Side-chain swaps in a nanobody against a DUF4476 domain-containing protein

The target, a DUF4476 domain-containing protein from a Bacteroidota bacterium: MRGAWMLLVMGSLWGQSCIVASMSEVEFNYFRMEVASQSIESSRIALLKAVLPEHCLSAAQLRDLLWTLDYESSRVEVLRFAADRVYNPATLHEILEPLFTTESGKREFERWWEKWQKSRSKK

The starting nanobody, numbered sequentially along its chain: EVQLVESGGGLVQPGGSLRLSCAASGVISNIYAMGWFRQAPGKGREFVATHRRRGGVDRTNYADSVKGRFTISRDNAGNSVYLQMNSLRAEDTAVYYCLFLERVGVIPPRYIIYWGQGTQVTVSS

All structures were computed, and whether a swap strengthened, weakened or maintained binding was likewise predicted rather than measured.

The first round tried R110W in the nanobody's CDR3, and predicted binding was weaker. The arginine had only grazed the target's E34, whereas tryptophan rested against the target's Y30. Elsewhere, the binder's R59 gained a salt bridge to target E54. These added contacts do not explain the decline, though losing a polar side chain beside an acidic residue may have mattered. The starting sequence remained the best design so far.

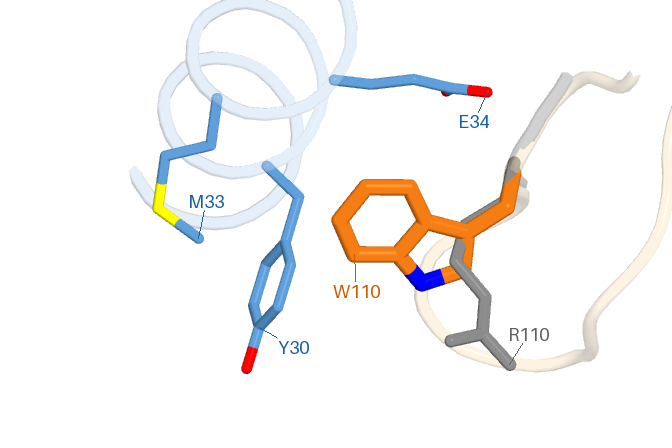
R110W near target Y30, M33 and E34, with the old side chain in gray, the new one in orange and the target's residues in blue. Dashes in these pictures mark polar contacts in a single prediction; the description keeps to bonds found in a majority of the models.

Y32D, in CDR1, also weakened the modelled interaction. Tyrosine had lain against the target's V51 and E54, but aspartate held no lasting contact. The nanobody shifted, with its F47, R59 and N61 picking up target F81, E54 and P53, respectively. A short, charged side chain probably made a poor cover for the nonpolar valine, and it brought negative charge near a glutamate. Tyrosine was kept.

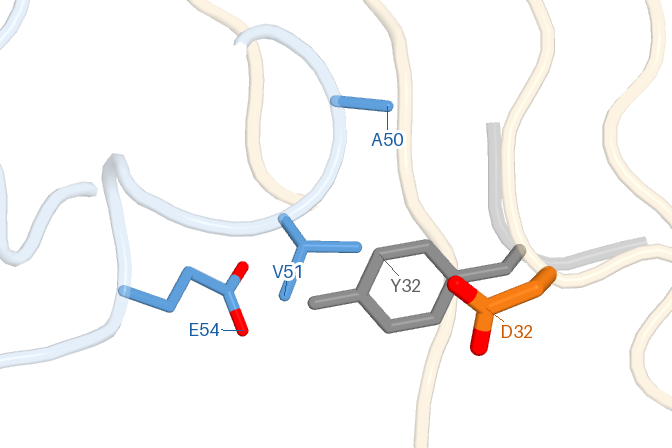
Y32D with target A50, V51 and E54.

With R59I + I113Q, predicted binding was much weaker. The binder's R59, in CDR2, had only brushed target W14, while I113, in CDR3, had packed against S43 on a target helix. The altered nanobody could not be placed reliably, so there were no new contacts to interpret. Glutamine may have been too polar for the isoleucine's place, but the two effects could not be separated. Neither swap was retained.

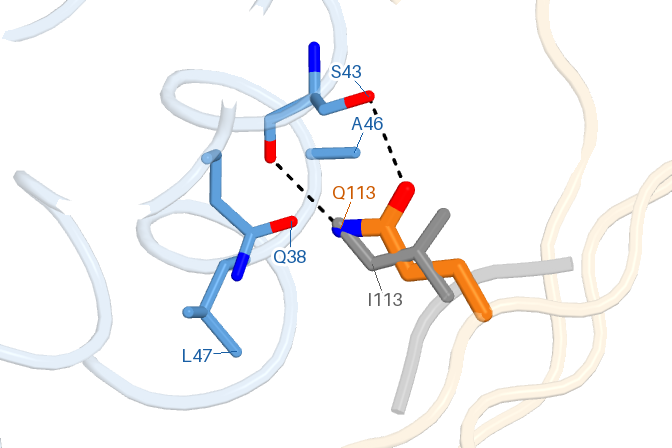
I113Q with target Q38, S43, A46 and L47.

Next came R54F in CDR2, which left predicted binding about the same. The binder's arginine had formed a salt bridge with the target's E54, and phenylalanine found no consistent partner. The bridge apparently contributed little overall, as can happen when charged groups are nearly as well satisfied by water as by each other. The starting design stayed in place.

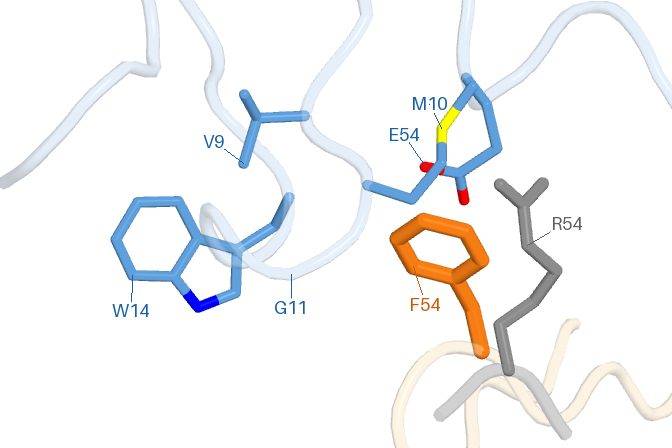
R54F with target V9, M10, G11, W14 and E54.

The CDR3 pair Y111W + I113E made the modelled interaction far weaker. Y111 had been the binder's most widely connected residue, touching target F31, E34, L47 and V51 and making a backbone hydrogen bond to E34. I113 had leaned on target S43. No dependable pose emerged after the swaps. A larger ring might have crowded the tyrosine's site, or glutamate might have been costly to bury, and the pair was dropped with that question open.

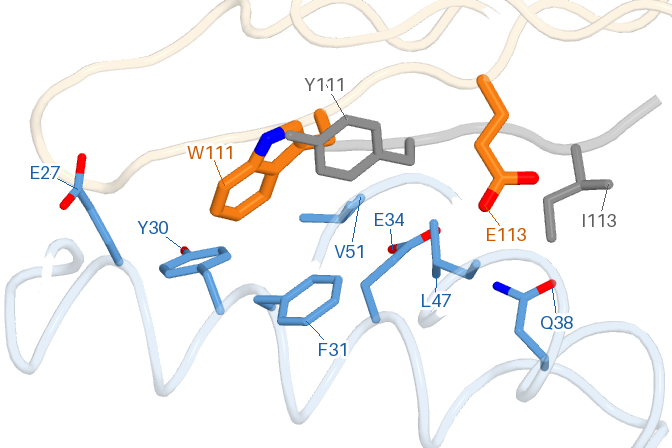
Y111W + I113E with target E27, Y30, F31, E34, Q38, L47 and V51.

Predicted binding was weaker with Y32G. Glycine removed the CDR1 ring that had covered target V51 and E54, and the complex no longer had a trustworthy pose. Together with the aspartate result, this suggested that the position needed a substantial side chain with nonpolar surface, although glycine could also have loosened the loop. Tyrosine again stayed.

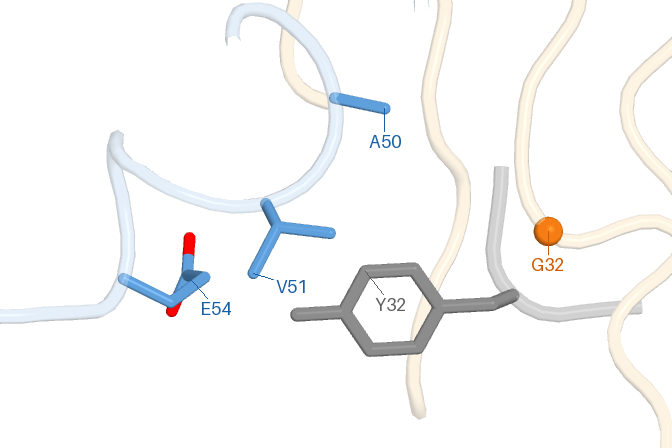
Y32G with target A50, V51 and E54.

R54Y + I113V made little difference to predicted binding. Tyrosine at binder position 54 gave up the salt bridge to target E54 and held no contact, while the binder's R59 took up packing and a salt bridge with that glutamate. The shorter V113 only skimmed target Q38 and S43, and framework W115 moved from target A46 to S42. The neighboring arginine may have compensated for the one removed. These swaps were not carried forward.

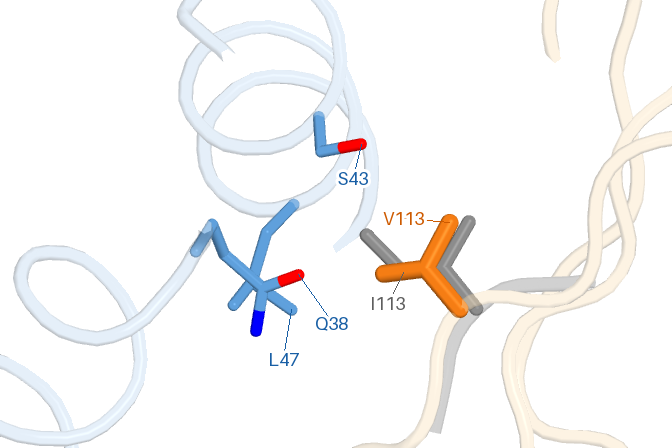
I113V with target Q38, S43 and L47.

The modelled interaction was essentially unchanged by L99V, at the base of CDR3. Leucine had made only glancing contact with target A46, and valine made none that persisted. Around it, the binder's Y32 gained target A50, F37 gained S42, and W115 traded A46 for S42. Position 99 seemed peripheral enough to tolerate a smaller hydrophobic residue. The starting sequence was still the best design so far.

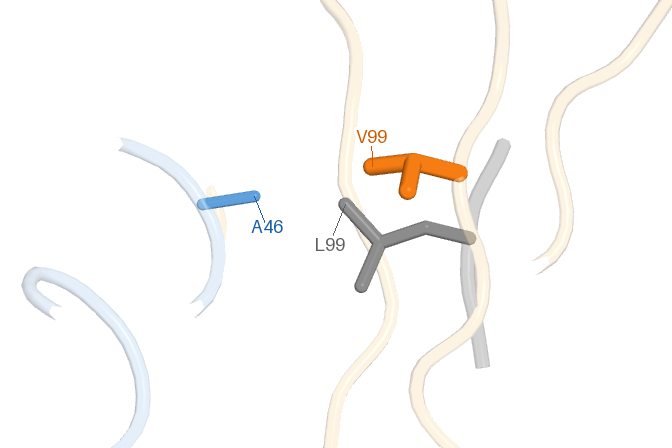
L99V with target A46.

The following round combined Y32F + V57T, and predicted binding was stronger. Where tyrosine had touched target V51 and E54, phenylalanine sat against A50 and V51, two nonpolar residues on a helix. Keeping the ring without its hydroxyl plausibly suited that patch, in line with the losses seen for aspartate and glycine. CDR2 position 57 had no regular target contact as valine or threonine, but an indirect contribution could not be excluded. Both swaps entered the best design so far.

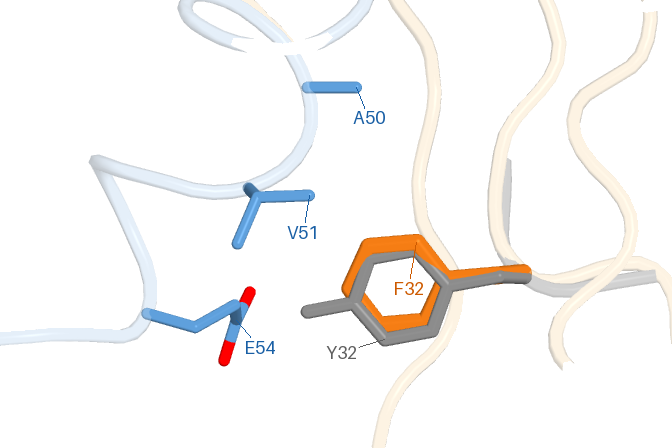
Y32F with target A50, V51 and E54.

On that background, L101I in CDR3 made the modelled interaction much stronger. Leucine had packed against target L47, and isoleucine reached both A46 and L47. The two side chains are equal in size, but isoleucine branches nearer the backbone, which may have fitted the helix surface better or steadied the loop. The binder's R52 lost contact with target P53, and Y111 lost F31, so the contacts alone hardly accounted for so large a gain. I101 was carried forward.

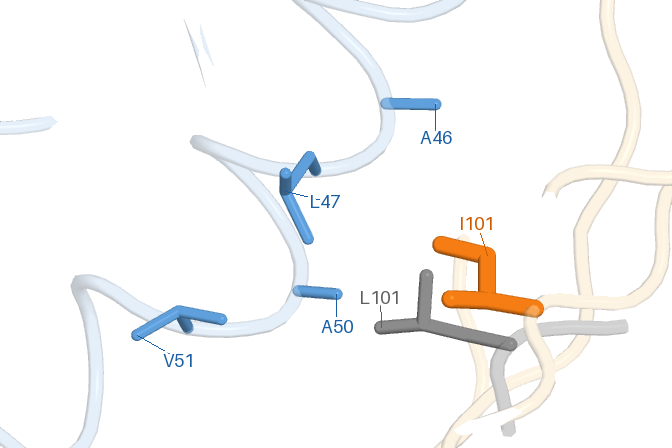
L101I with target A46, L47, A50 and V51.

R54I then strengthened predicted binding further. The binder's arginine had both packed against target E54 and formed a salt bridge with it, while isoleucine kept only the packing. A compact hydrophobic side chain may have lain against the glutamate's carbon chain at less cost than a flexible arginine. The aromatic residues tried here earlier, on a different background, had not held this contact. The swap joined the best design so far.

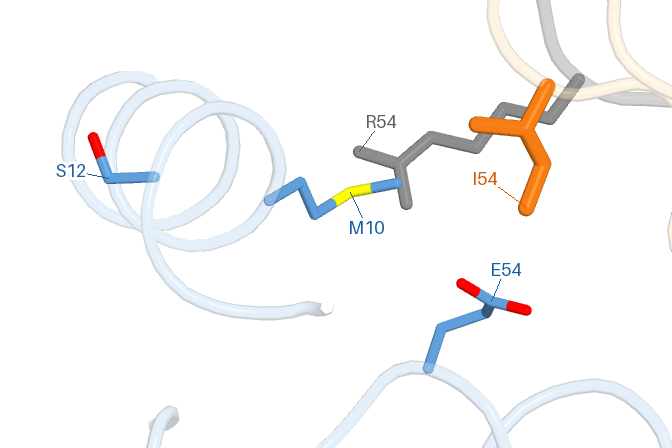
R54I with target M10, S12 and E54.

After R59M in CDR2, predicted binding stayed about level. The arginine's packing and salt bridge with target E54 gave way to a methionine contact with target W14. The binder's R52 formed a bridge to E54 instead, and I54 lost its contact there. Once again, one CDR2 arginine appeared able to stand in for another. R59 was kept.

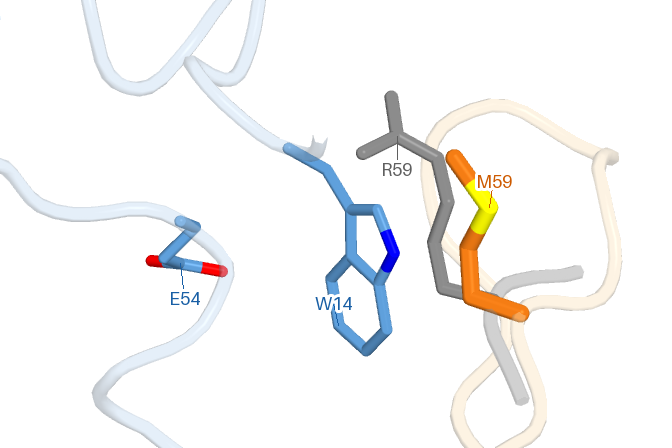
R59M with target W14 and E54.

I54L + I101L put leucines in CDR2 and CDR3, and the modelled interaction became far weaker. L54 scarcely reached target E54, against which isoleucine had packed, while position 101 touched target L47 with either residue. The salt bridge to E54 passed from binder R59 to R52, and Y111 gained target V51. Undoing the earlier gain at 101 probably explained much of the loss, though L54 may have added to it. Both isoleucines stayed.

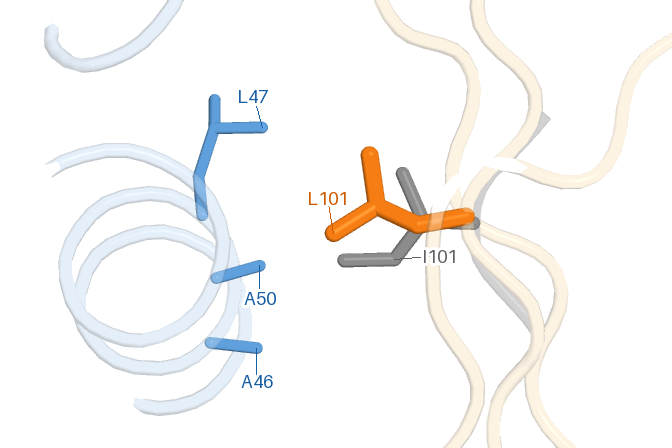
I101L with target A46, L47 and A50.

Tried alone, I54S gave weaker predicted binding. Serine made only a faint contact with target E54, and new packing by the binder's R52 on that residue did not make up the difference. The small polar side chain presumably lacked the reach and nonpolar surface of isoleucine, which was retained.

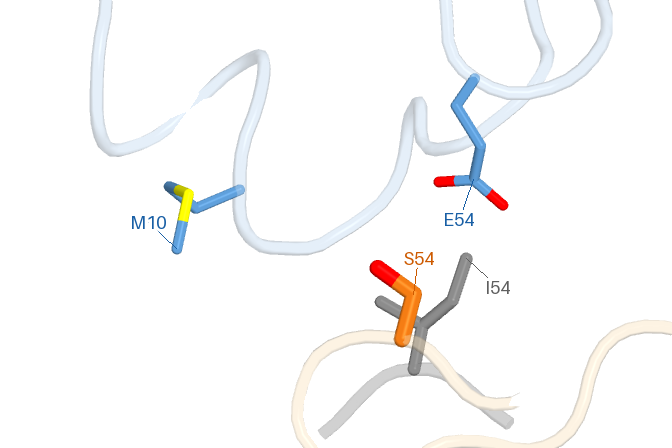
I54S with target M10 and E54.

Predicted binding was far weaker for I54V + I113F. The shorter V54 nearly lost touch with target E54. In CDR3, F113 spread across target Q38, S43 and L47, where isoleucine had contacted only S43. Meanwhile the binder's I101 lost target L47, and framework F37 lost target I45. The ring may have displaced more useful packing, although the valine could have shared the blame. The pair was discarded.

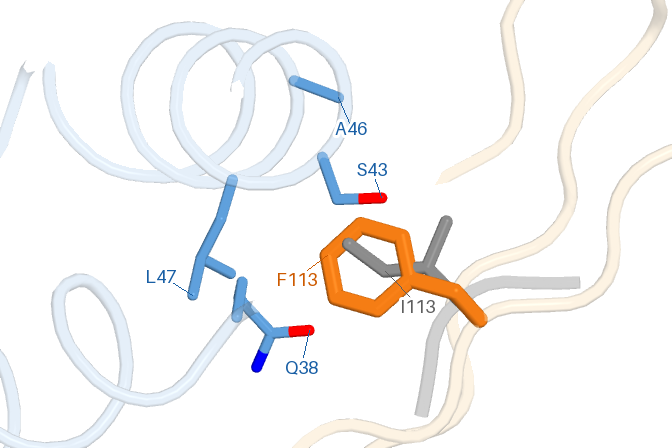
I113F with target Q38, S43, A46 and L47.

With the adjacent CDR3 swaps R110F + Y111K, the modelled interaction got weaker. In the best design so far, R110 packed against target E34 and formed a salt bridge with it, whereas phenylalanine only grazed Y30 and E34. K111 preserved the tyrosine's backbone hydrogen bond to E34 and its packing on E34 and L47, and added a salt bridge to E34. The binder's F32 lost target A50. The new bridge apparently could not repay the loss of the arginine, the tyrosine ring or both, and neither swap was kept.

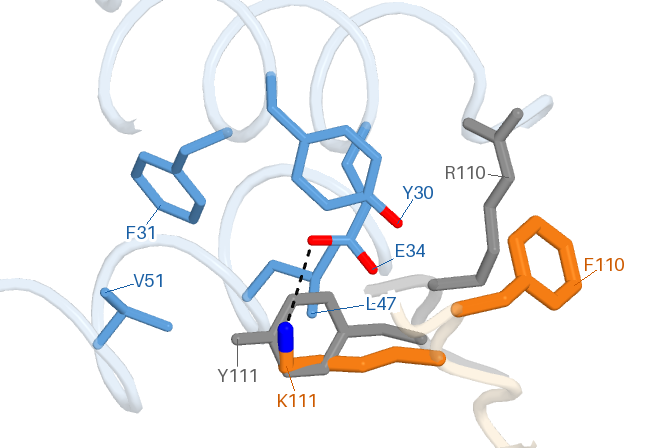
R110F + Y111K with target Y30, F31, E34, L47 and V51.

R110H left predicted binding roughly where it was. Histidine still packed against target E34 and replaced the salt bridge with a hydrogen bond. Set beside the tryptophan and phenylalanine rounds, this suggested that a polar partner for E34 mattered more at this CDR3 position than a full positive charge. Arginine remained.

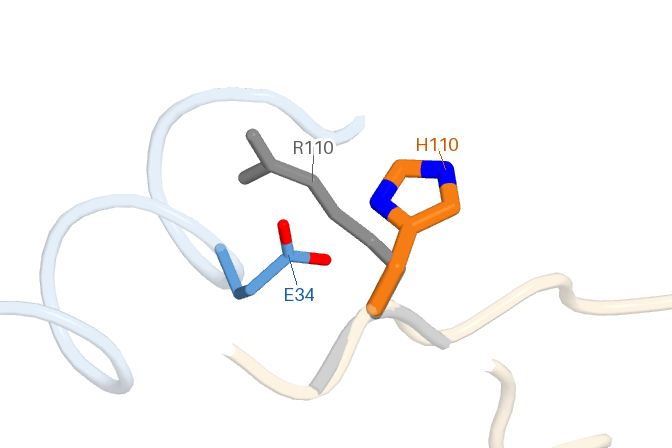
R110H with target E34.

The best design overall carried Y32F + R54I + V57T + L101I. Its modelled interface was confident, and its predicted binding was much stronger than that of the starting nanobody.

Its sequence: EVQLVESGGGLVQPGGSLRLSCAASGVISNIFAMGWFRQAPGKGREFVATHRRIGGTDRTNYADSVKGRFTISRDNAGNSVYLQMNSLRAEDTAVYYCLFIERVGVIPPRYIIYWGQGTQVTVSS

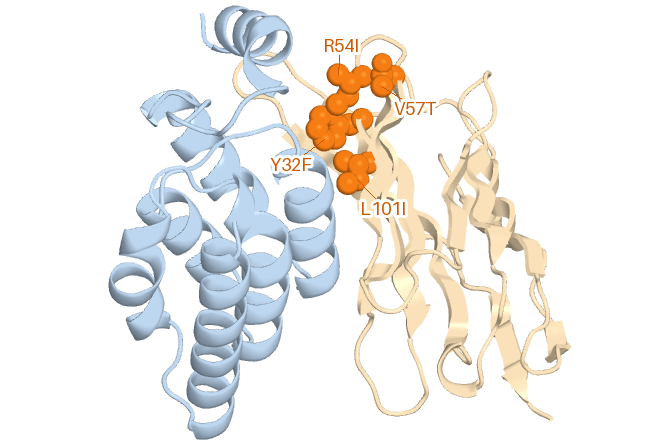
The whole final complex, with the target in pale blue, the binder in pale orange and the side chains that differ from the start as orange spheres.

The predictions favored closely fitting hydrophobic side chains along the target helix running through S42 to V51. Isoleucine at binder position 101, against target L47, gave the largest gain. Position 32 suited an aromatic ring over target A50 and V51, with phenylalanine favored in the company of T57. Position 113, against target S43, appeared to suit isoleucine or valine. The framework residues F37, R45, F47, N61 and W115 completed the modelled contact with this helix and target F81, but were never varied.

Around the target's two contacted glutamates, the preferences differed. At E34, the predictions favored arginine or histidine at binder position 110, next to Y111 with its backbone hydrogen bond and packing on target L47. At E54, they favored isoleucine at binder position 54, with R59 or R52 supplying the salt bridge.

They argued against aspartate or glycine at binder position 32, serine at 54, leucine at 101 and tryptophan at 110. Less certainly, since these were tried only in pairs, they disfavored glutamine, glutamate or phenylalanine at 113, leucine or valine at 54, isoleucine at 59, phenylalanine at 110, and tryptophan or lysine at 111.